Substitutions in a nanobody designed against galectin-1

The target is a tetrapod galectin-1, a protein that recognizes β-galactoside sugars. The site spans a face of β-strands and the adjoining loops, mixing polar and aromatic side chains with small nonpolar patches.

Target sequence: ASAGVAVTNLNLKPGHCVEIKGSIPPDCKGFAVNLGEDASNFLLHFNARFDLHGDVNKIVCNSKEADAWGSEQREEVFPFQQGAEVMVCFEYQTQKIIIKFSSGDQFSFPVRKVLPSIPFLSLEGLAFKSITTE

Starting nanobody sequence: QVQLVESGGGLVQAGGSLRLSCAASGFLFFIYVMAWYRQAPGKQRELVAAISSSGRTNYADFVKGRFTISRGNAKNTVYLQMNSLSVEDTAVYYCATGPFSFDSEDYTYWGQGTQVTVSS

A model of the two together, with the target as the first chain:
Amino acid sequence: ASAGVAVTNLNLKPGHCVEIKGSIPPDCKGFAVNLGEDASNFLLHFNARFDLHGDVNKIVCNSKEADAWGSEQREEVFPFQQGAEVMVCFEYQTQKIIIKFSSGDQFSFPVRKVLPSIPFLSLEGLAFKSITTE
Amino acid sequence: QVQLVESGGGLVQAGGSLRLSCAASGFLFFIYVMAWYRQAPGKQRELVAAISSSGRTNYADFVKGRFTISRGNAKNTVYLQMNSLSVEDTAVYYCATGPFSFDSEDYTYWGQGTQVTVSS
Repeated sequence: ASAGVAVTNLNLKPGHCVEIKGSIPPDCKGFAVNLGEDASNFLLHFNARFDLHGDVNKIVCNSKEADAWGSEQREEVFPFQQGAEVMVCFEYQTQKIIIKFSSGDQFSFPVRKVLPSIPFLSLEGLAFKSITTE
Repeated sequence: QVQLVESGGGLVQAGGSLRLSCAASGFLFFIYVMAWYRQAPGKQRELVAAISSSGRTNYADFVKGRFTISRGNAKNTVYLQMNSLSVEDTAVYYCATGPFSFDSEDYTYWGQGTQVTVSS
């Protein structure tokens, strides 16, 4: 069973990005990347759902503040396949996070609480190969 | 795979105490809400207590200060200390959580349950 990974000293500043590379398990029902202050406070919860919570091939994003979820944002783009390699970049801008895929697709998610840097990243459901900042 | 394994149930006399444990694995325990539910024979499953990743607690009205939920993040375990038990507390107690669910109202993973029986 995959337990996931968490980084508590990410130090992702505005104008910079974090790149995640990994492998999607062939039987993956979904994976998630969280960026924020800590486990109770996400600027971005990015959830790719192959077959999860009644969603099929859907990206669902949200924020969390003091354990309370904000408003969902759902995307029609879904550039993932079970069993395939994946690369996702998250670029922190002060007013938004830009999510970029190796397909060339991208979308943005609003920053609902501006931080001087993002210290926390967690990843579940993906066999990660690298997590790098630039 | 998410696994939740309850223990600590048993037979106890009214007025007594029990401490339930739920060992969790297969997810990043410390970032999710953990909850205890119970189900008495012929009744619907009902929330007993929940604890957030930050340690905020929520209790059903019937608890009336008798139960305490806590979590040990280093041990991936959630606890329910039950004091001043009465016959009405007899039920199967379930541990629940919802990784990858940001609606938080749907607990999608459940343990097998542990029986608590309170005799008069």

All structures, and all judgments of whether a change strengthens, weakens or preserves binding, are computed rather than measured. Numbering is sequential along each chain, and residues belong to the binder unless identified as the target's. Each trial modifies the working design, the best so far, which only an improvement replaces.

Trial 1 makes D103→S in CDR3, where the aspartate has no stable target contact. With this substitution, the binder is expected to bind less tightly. No reliable pose emerges, and the contacts do not explain the loss.

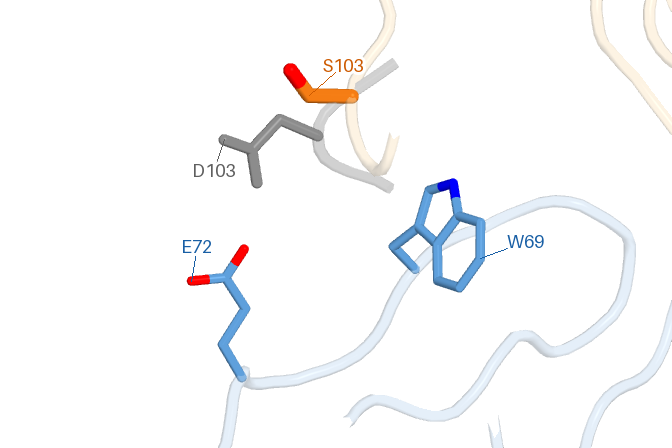
D103→S is shown with target W69 and E72, with the old side chain gray, the new one orange and target residues blue. Only one of the repeated predictions is pictured each time, with dashes for its possible hydrogen bonds; the text goes by what most predictions agree on, which may be fewer bonds.

Trial 2 makes F27→V in CDR1, where the phenylalanine grazes target A3 and E124. Against the working design, the variant is predicted to bind much more weakly. Its placement is uncertain; the large ring may support the shape of CDR1.

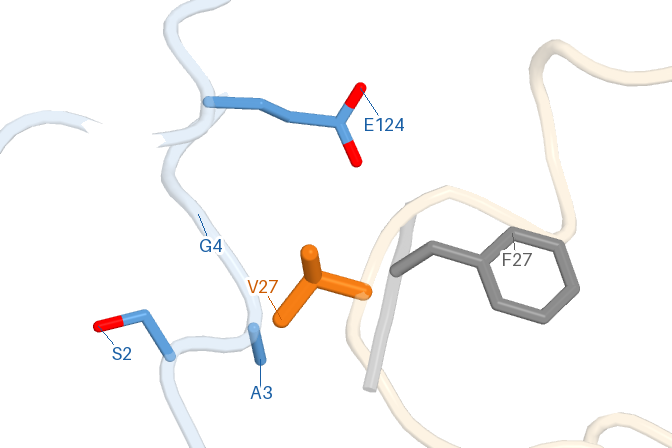
F27→V is overlaid on the earlier pose, near target S2, A3, G4 and E124.

Trial 3 combines F30→D in CDR1 with S52→T in CDR2. F30 rests against target A6, A39 and F120, while S52 hydrogen-bonds to target D67. For predicted binding, the pair is detrimental. No dependable pose results. A charge probably suits that nonpolar patch poorly, although neither substitution is tested alone.

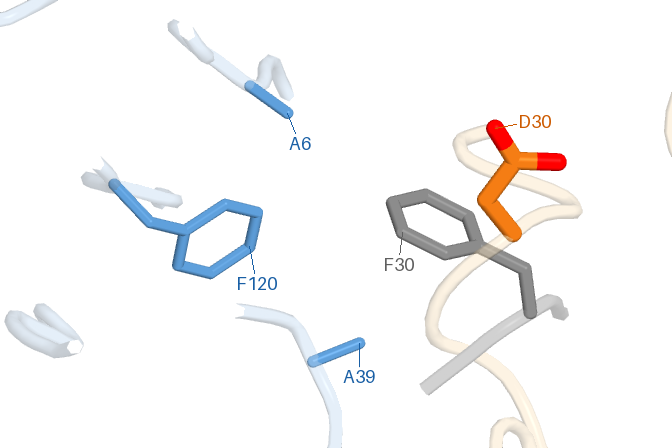
F30→D is shown with target A6, A39 and F120.

Trial 4 pairs G26→A in CDR1 with F100→L in CDR3. G26 brushes target S2 and A3; F100 lies against target A32, L52 and E124. With both substitutions, the binder is expected to bind far less tightly. Its pose is unresolved. Lost aromatic packing or reduced backbone freedom at position 26 could be responsible.

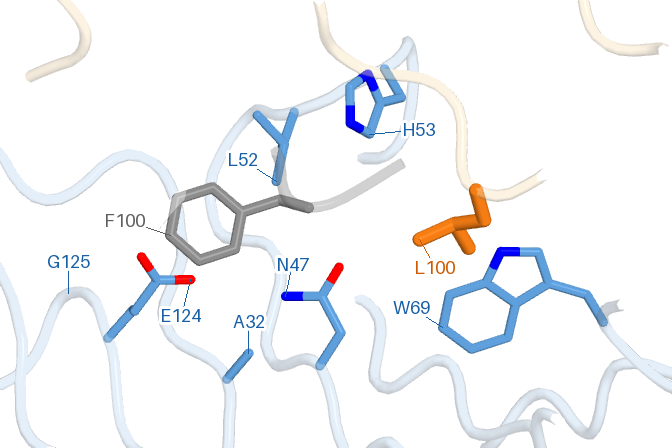
F100→L is overlaid on the earlier pose, near target A32, L52, H53 and E124.

Trial 5 makes P99→G in CDR3, replacing a proline that only skims target H53. Modelled binding is much weaker than for the working design. The variant cannot be placed reliably; glycine may leave the loop too flexible.

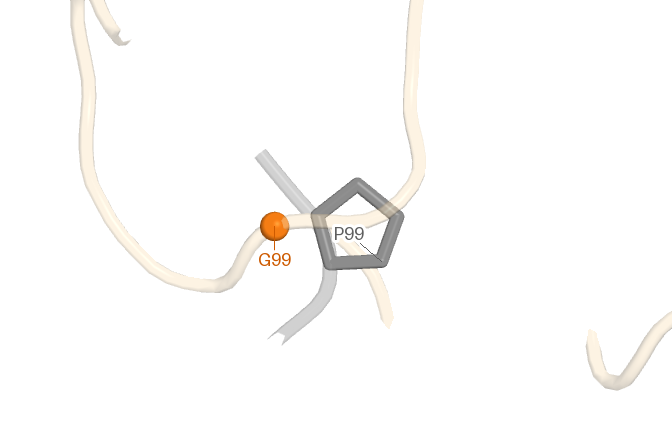
P99→G is shown with no target residue close enough to draw.

Trial 6 combines Y32→F in CDR1 with S53→A in CDR2. Y32 hydrogen-bonds to target E124, and S53 to target S40 and D67. The combination is predicted to be detrimental to binding. The new contacts are uncertain. Each substitution removes a hydroxyl, so either could cost useful polar interactions.

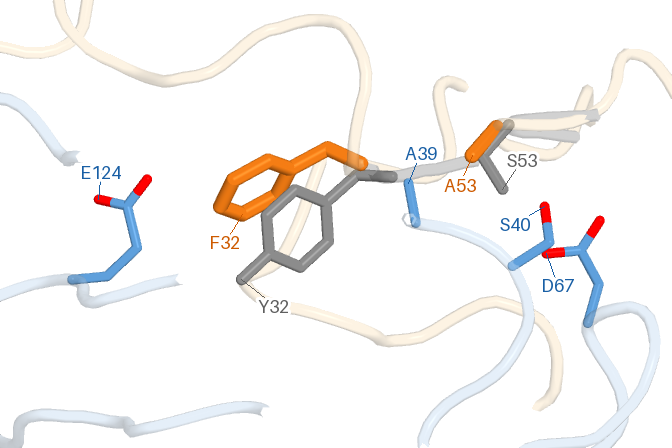
S53→A and Y32→F are shown with target A39, S40, D67 and E124.

Trial 7 makes Y32→H, replacing the tyrosine that touches and hydrogen-bonds to target E124. With histidine, the binder is expected to bind far more tightly, and it becomes the working design. H32 keeps both interactions, while S54 loses its backbone hydrogen bond to target S40. The smaller polar ring may fit better beside the glutamate, but the contacts alone do not explain the gain.

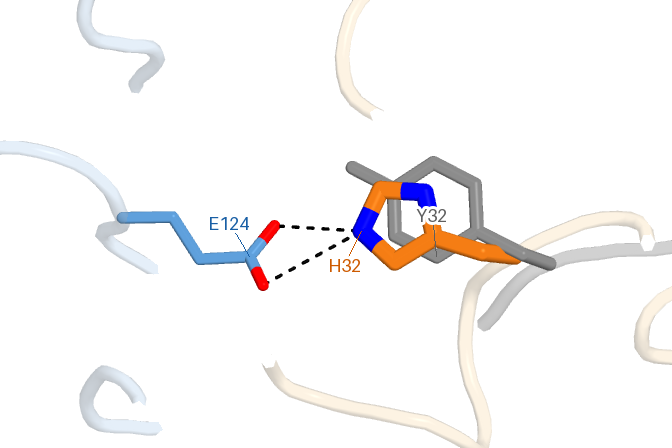
Y32→H is shown with target E124.

Trial 8 introduces H32→R and V33→P in CDR1, plus D103→K. Of the old residues, only H32 steadily engages the target, at its E124. Compared with the working design, the variant is predicted to bind more weakly. R32 forms a salt bridge with target E124 and other contacts appear, but F100 loses a backbone hydrogen bond to target R49, and F102 leaves target H45 and V60. These CDR3 losses may outweigh the charge pairing.

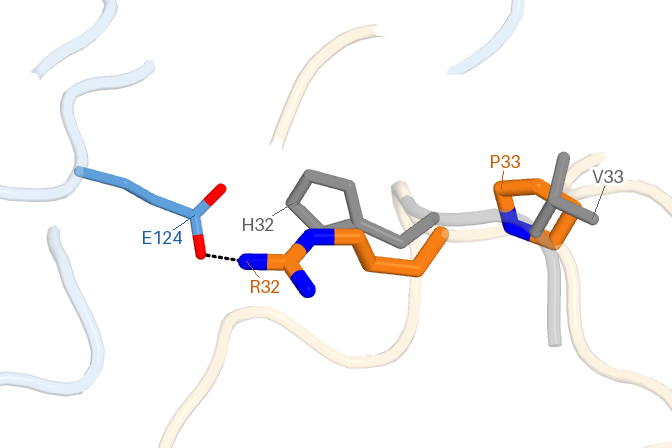
H32→R and V33→P are shown with target E124.

Trial 9 combines F27→Q, R56→Y and F100→Y. F27 lightly touches target A3 and E124, as R56 in CDR2 does target A66 and D67. F100 nestles against target F31, A32, N47, L52 and E124. For computed binding, the set is strongly detrimental. No trustworthy pose is found. An added hydroxyl may crowd position 100, though losing F27 could suffice, given trial 2.

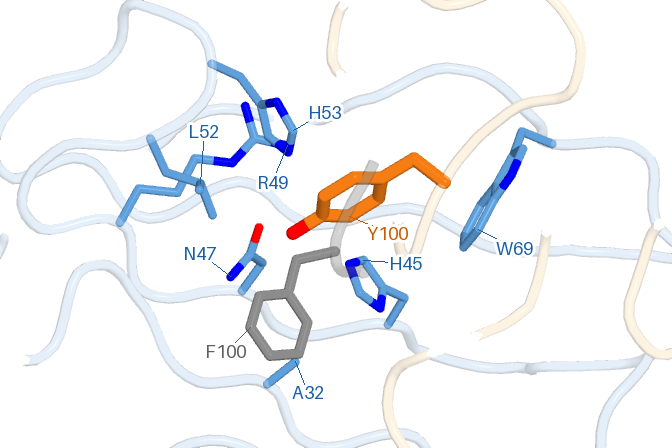
F100→Y is overlaid on the earlier pose, near target A32, N47, R49 and L52.

Trial 10 makes L28→M and I31→M in CDR1, with F102→Y in CDR3. L28 contacts target A3, G4 and E124; I31 meets target A39; F102 lies against target H45, V60, N62, W69 and E72. With these substitutions, the binder is expected to bind far less tightly. The pose shifts: M28 reaches target V5, M31 reaches target F120 and S122, and Y102 hydrogen-bonds to target N47. F30 loses its nonpolar patch, a cost the new contacts apparently cannot offset.

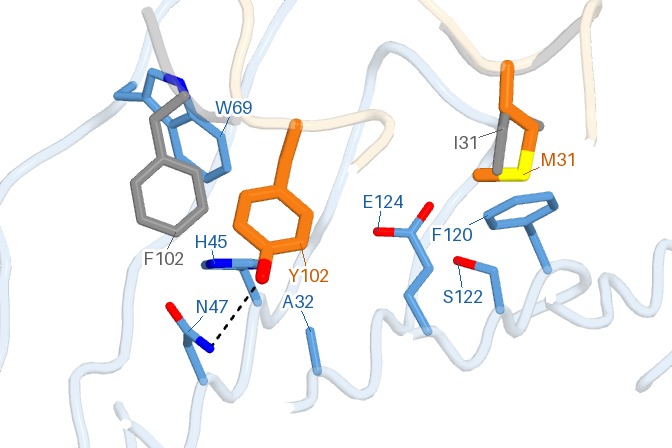
F102→Y and I31→M are shown near target N47, W69, F120 and S122, with the old binder overlaid on the new pose.

Trial 11 pairs L28→R with S53→M. Besides its packing, L28 makes a backbone hydrogen bond to target E124, while S53 hydrogen-bonds to target A39, S40 and D67. The variant's predicted binding is much weaker than the working design's. Its position remains unclear; either longer side chain may be hard to accommodate.

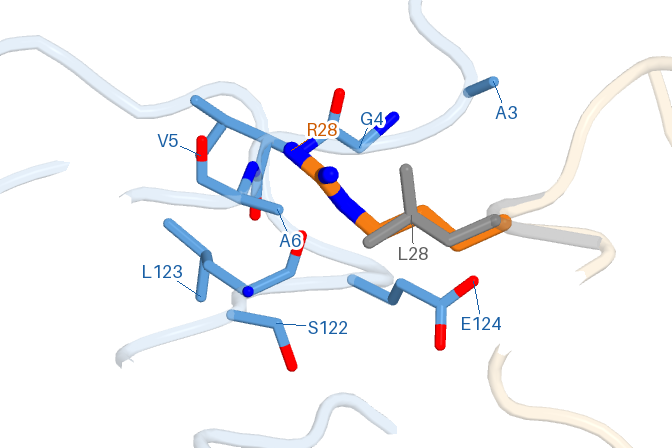
L28→R is overlaid on the earlier pose, near target A3, G4, V5 and E124.

Trial 12 makes P99→L and Y107→E in CDR3. P99 grazes target H53, and Y107 has no persistent contact. For predicted binding, the pair is beneficial, and both are carried forward. L99 makes a backbone hydrogen bond to target H53, while E107 still lacks a steady partner. Leucine supplies the backbone NH that proline lacks, which may help, but the two contributions are not separated.

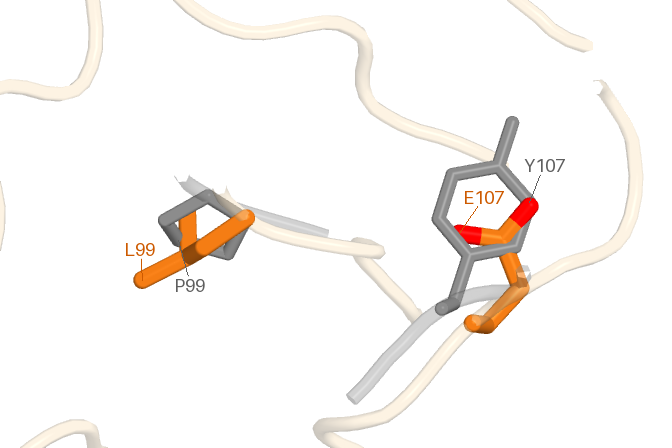
P99→L and Y107→E are shown with no target residue close enough to draw.

Trial 13 combines S53→A and S54→G in CDR2 with T108→I in CDR3. Both serines hydrogen-bond to target D67, S53 also to target S40, and T108 touches target H53. With these substitutions, the binder is expected to bind more tightly, and all enter the working design. A53 rests on target A39, the G54 backbone hydrogen-bonds to target S40 and D67, and I108 stays against target H53. Packing and backbone bonds may compensate for the missing hydroxyls.

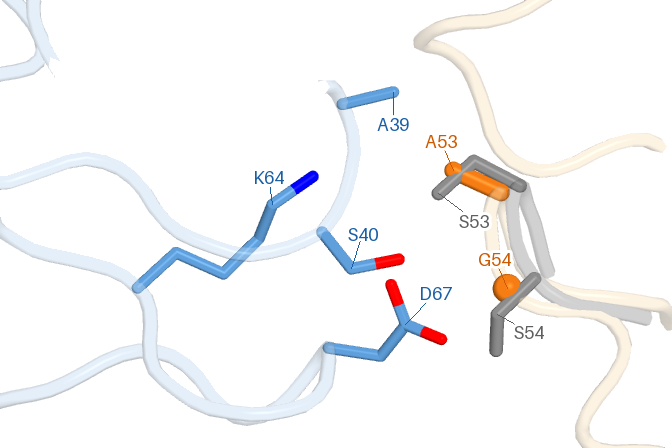
S53→A and S54→G are shown with target A39, S40, K64 and D67.

Trial 14 makes F27→M and L28→S. F27 skims target A3 and E124, and L28 sits against target G4 and E124. Relative to the working design, the variant is predicted to bind much more weakly. No convincing pose emerges, and CDR1 may need the hydrophobic bulk of the original pair.

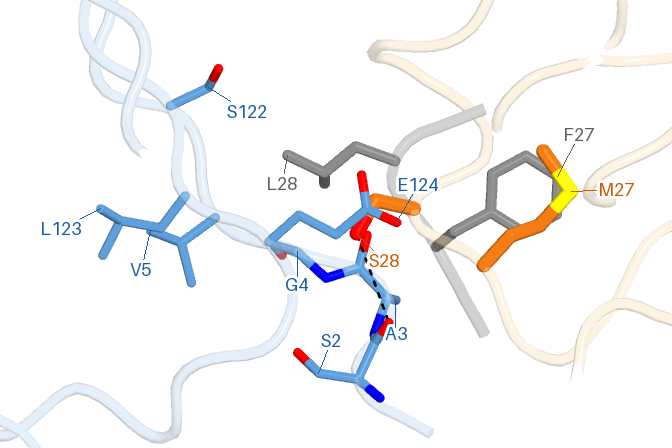
L28→S and F27→M are shown with target A3, G4, V5 and E124.

Trial 15 pairs L99→T with F102→I. The L99 backbone bonds to target H53, and F102 covers the surface around target H45 and W69. For modelled binding, the pair is detrimental. T99 touches target L52, I102 has no lasting contact, and F100 loses its backbone bond to target R49. Isoleucine probably cannot replace the ring's broad face, though threonine may contribute to the loss.

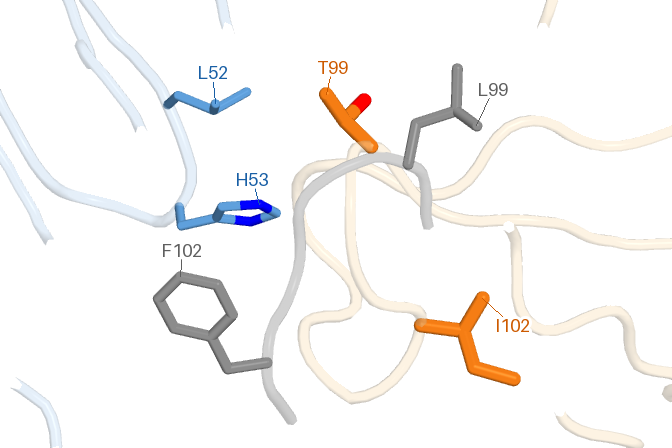
F102→I and L99→T are shown near target L52 and H53, with the old binder overlaid on the new pose.

Trial 16 makes G54→S, where the glycine backbone hydrogen-bonds to target S40 and D67. With serine, the binder is expected to bind less tightly. S54 bonds to target D67 through both backbone and side chain but no longer to target S40. This isolates a benefit of glycine in this background, perhaps because it lets the turn reach both partners.

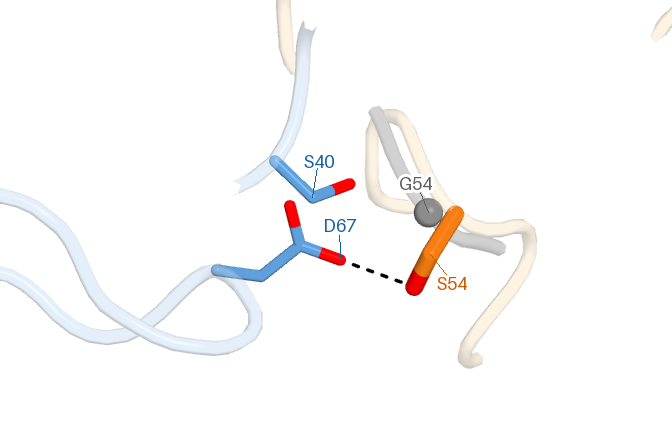
G54→S is shown with target S40 and D67.

The best design comes from trial 13 and carries Y32→H, S53→A, S54→G, P99→L, Y107→E and T108→I. Its interface is modelled with confidence, and it is predicted to bind far more tightly than the starting nanobody.

Final sequence: QVQLVESGGGLVQAGGSLRLSCAASGFLFFIHVMAWYRQAPGKQRELVAAISAGGRTNYADFVKGRFTISRGNAKNTVYLQMNSLSVEDTAVYYCATGLFSFDSEDEIYWGQGTQVTVSS

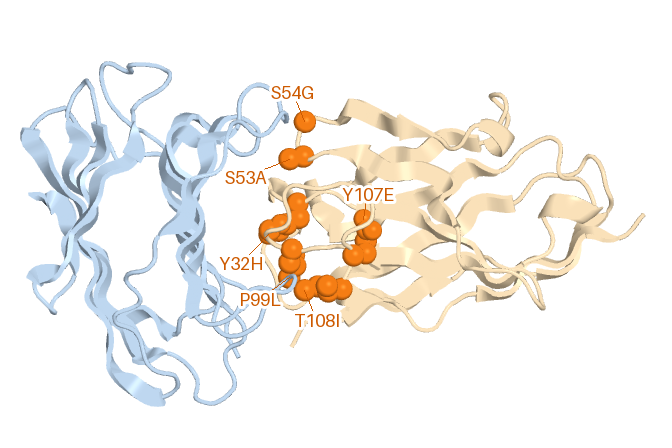
The final complex is shown with the target pale blue, the binder pale orange and side chains that differ from the start as orange spheres.

The predictions favor a binder with phenylalanines at 100 and 102, against target L52 and W69 respectively, and a hydrophobic CDR1 that keeps F27 and L28 and sets F30 on target A6, A39 and F120. Except for F27, these preferences rest on combined substitutions. Single substitutions support histidine at 32, beside target E124, and glycine at 54, beside target S40 and D67. A backbone hydrogen bond from position 99 to target H53 also accompanies improvement. The predictions argue against glycine at 99 or replacing D103 and, less directly, against charges on the CDR1 nonpolar contacts or hydroxyls on the CDR3 phenylalanines.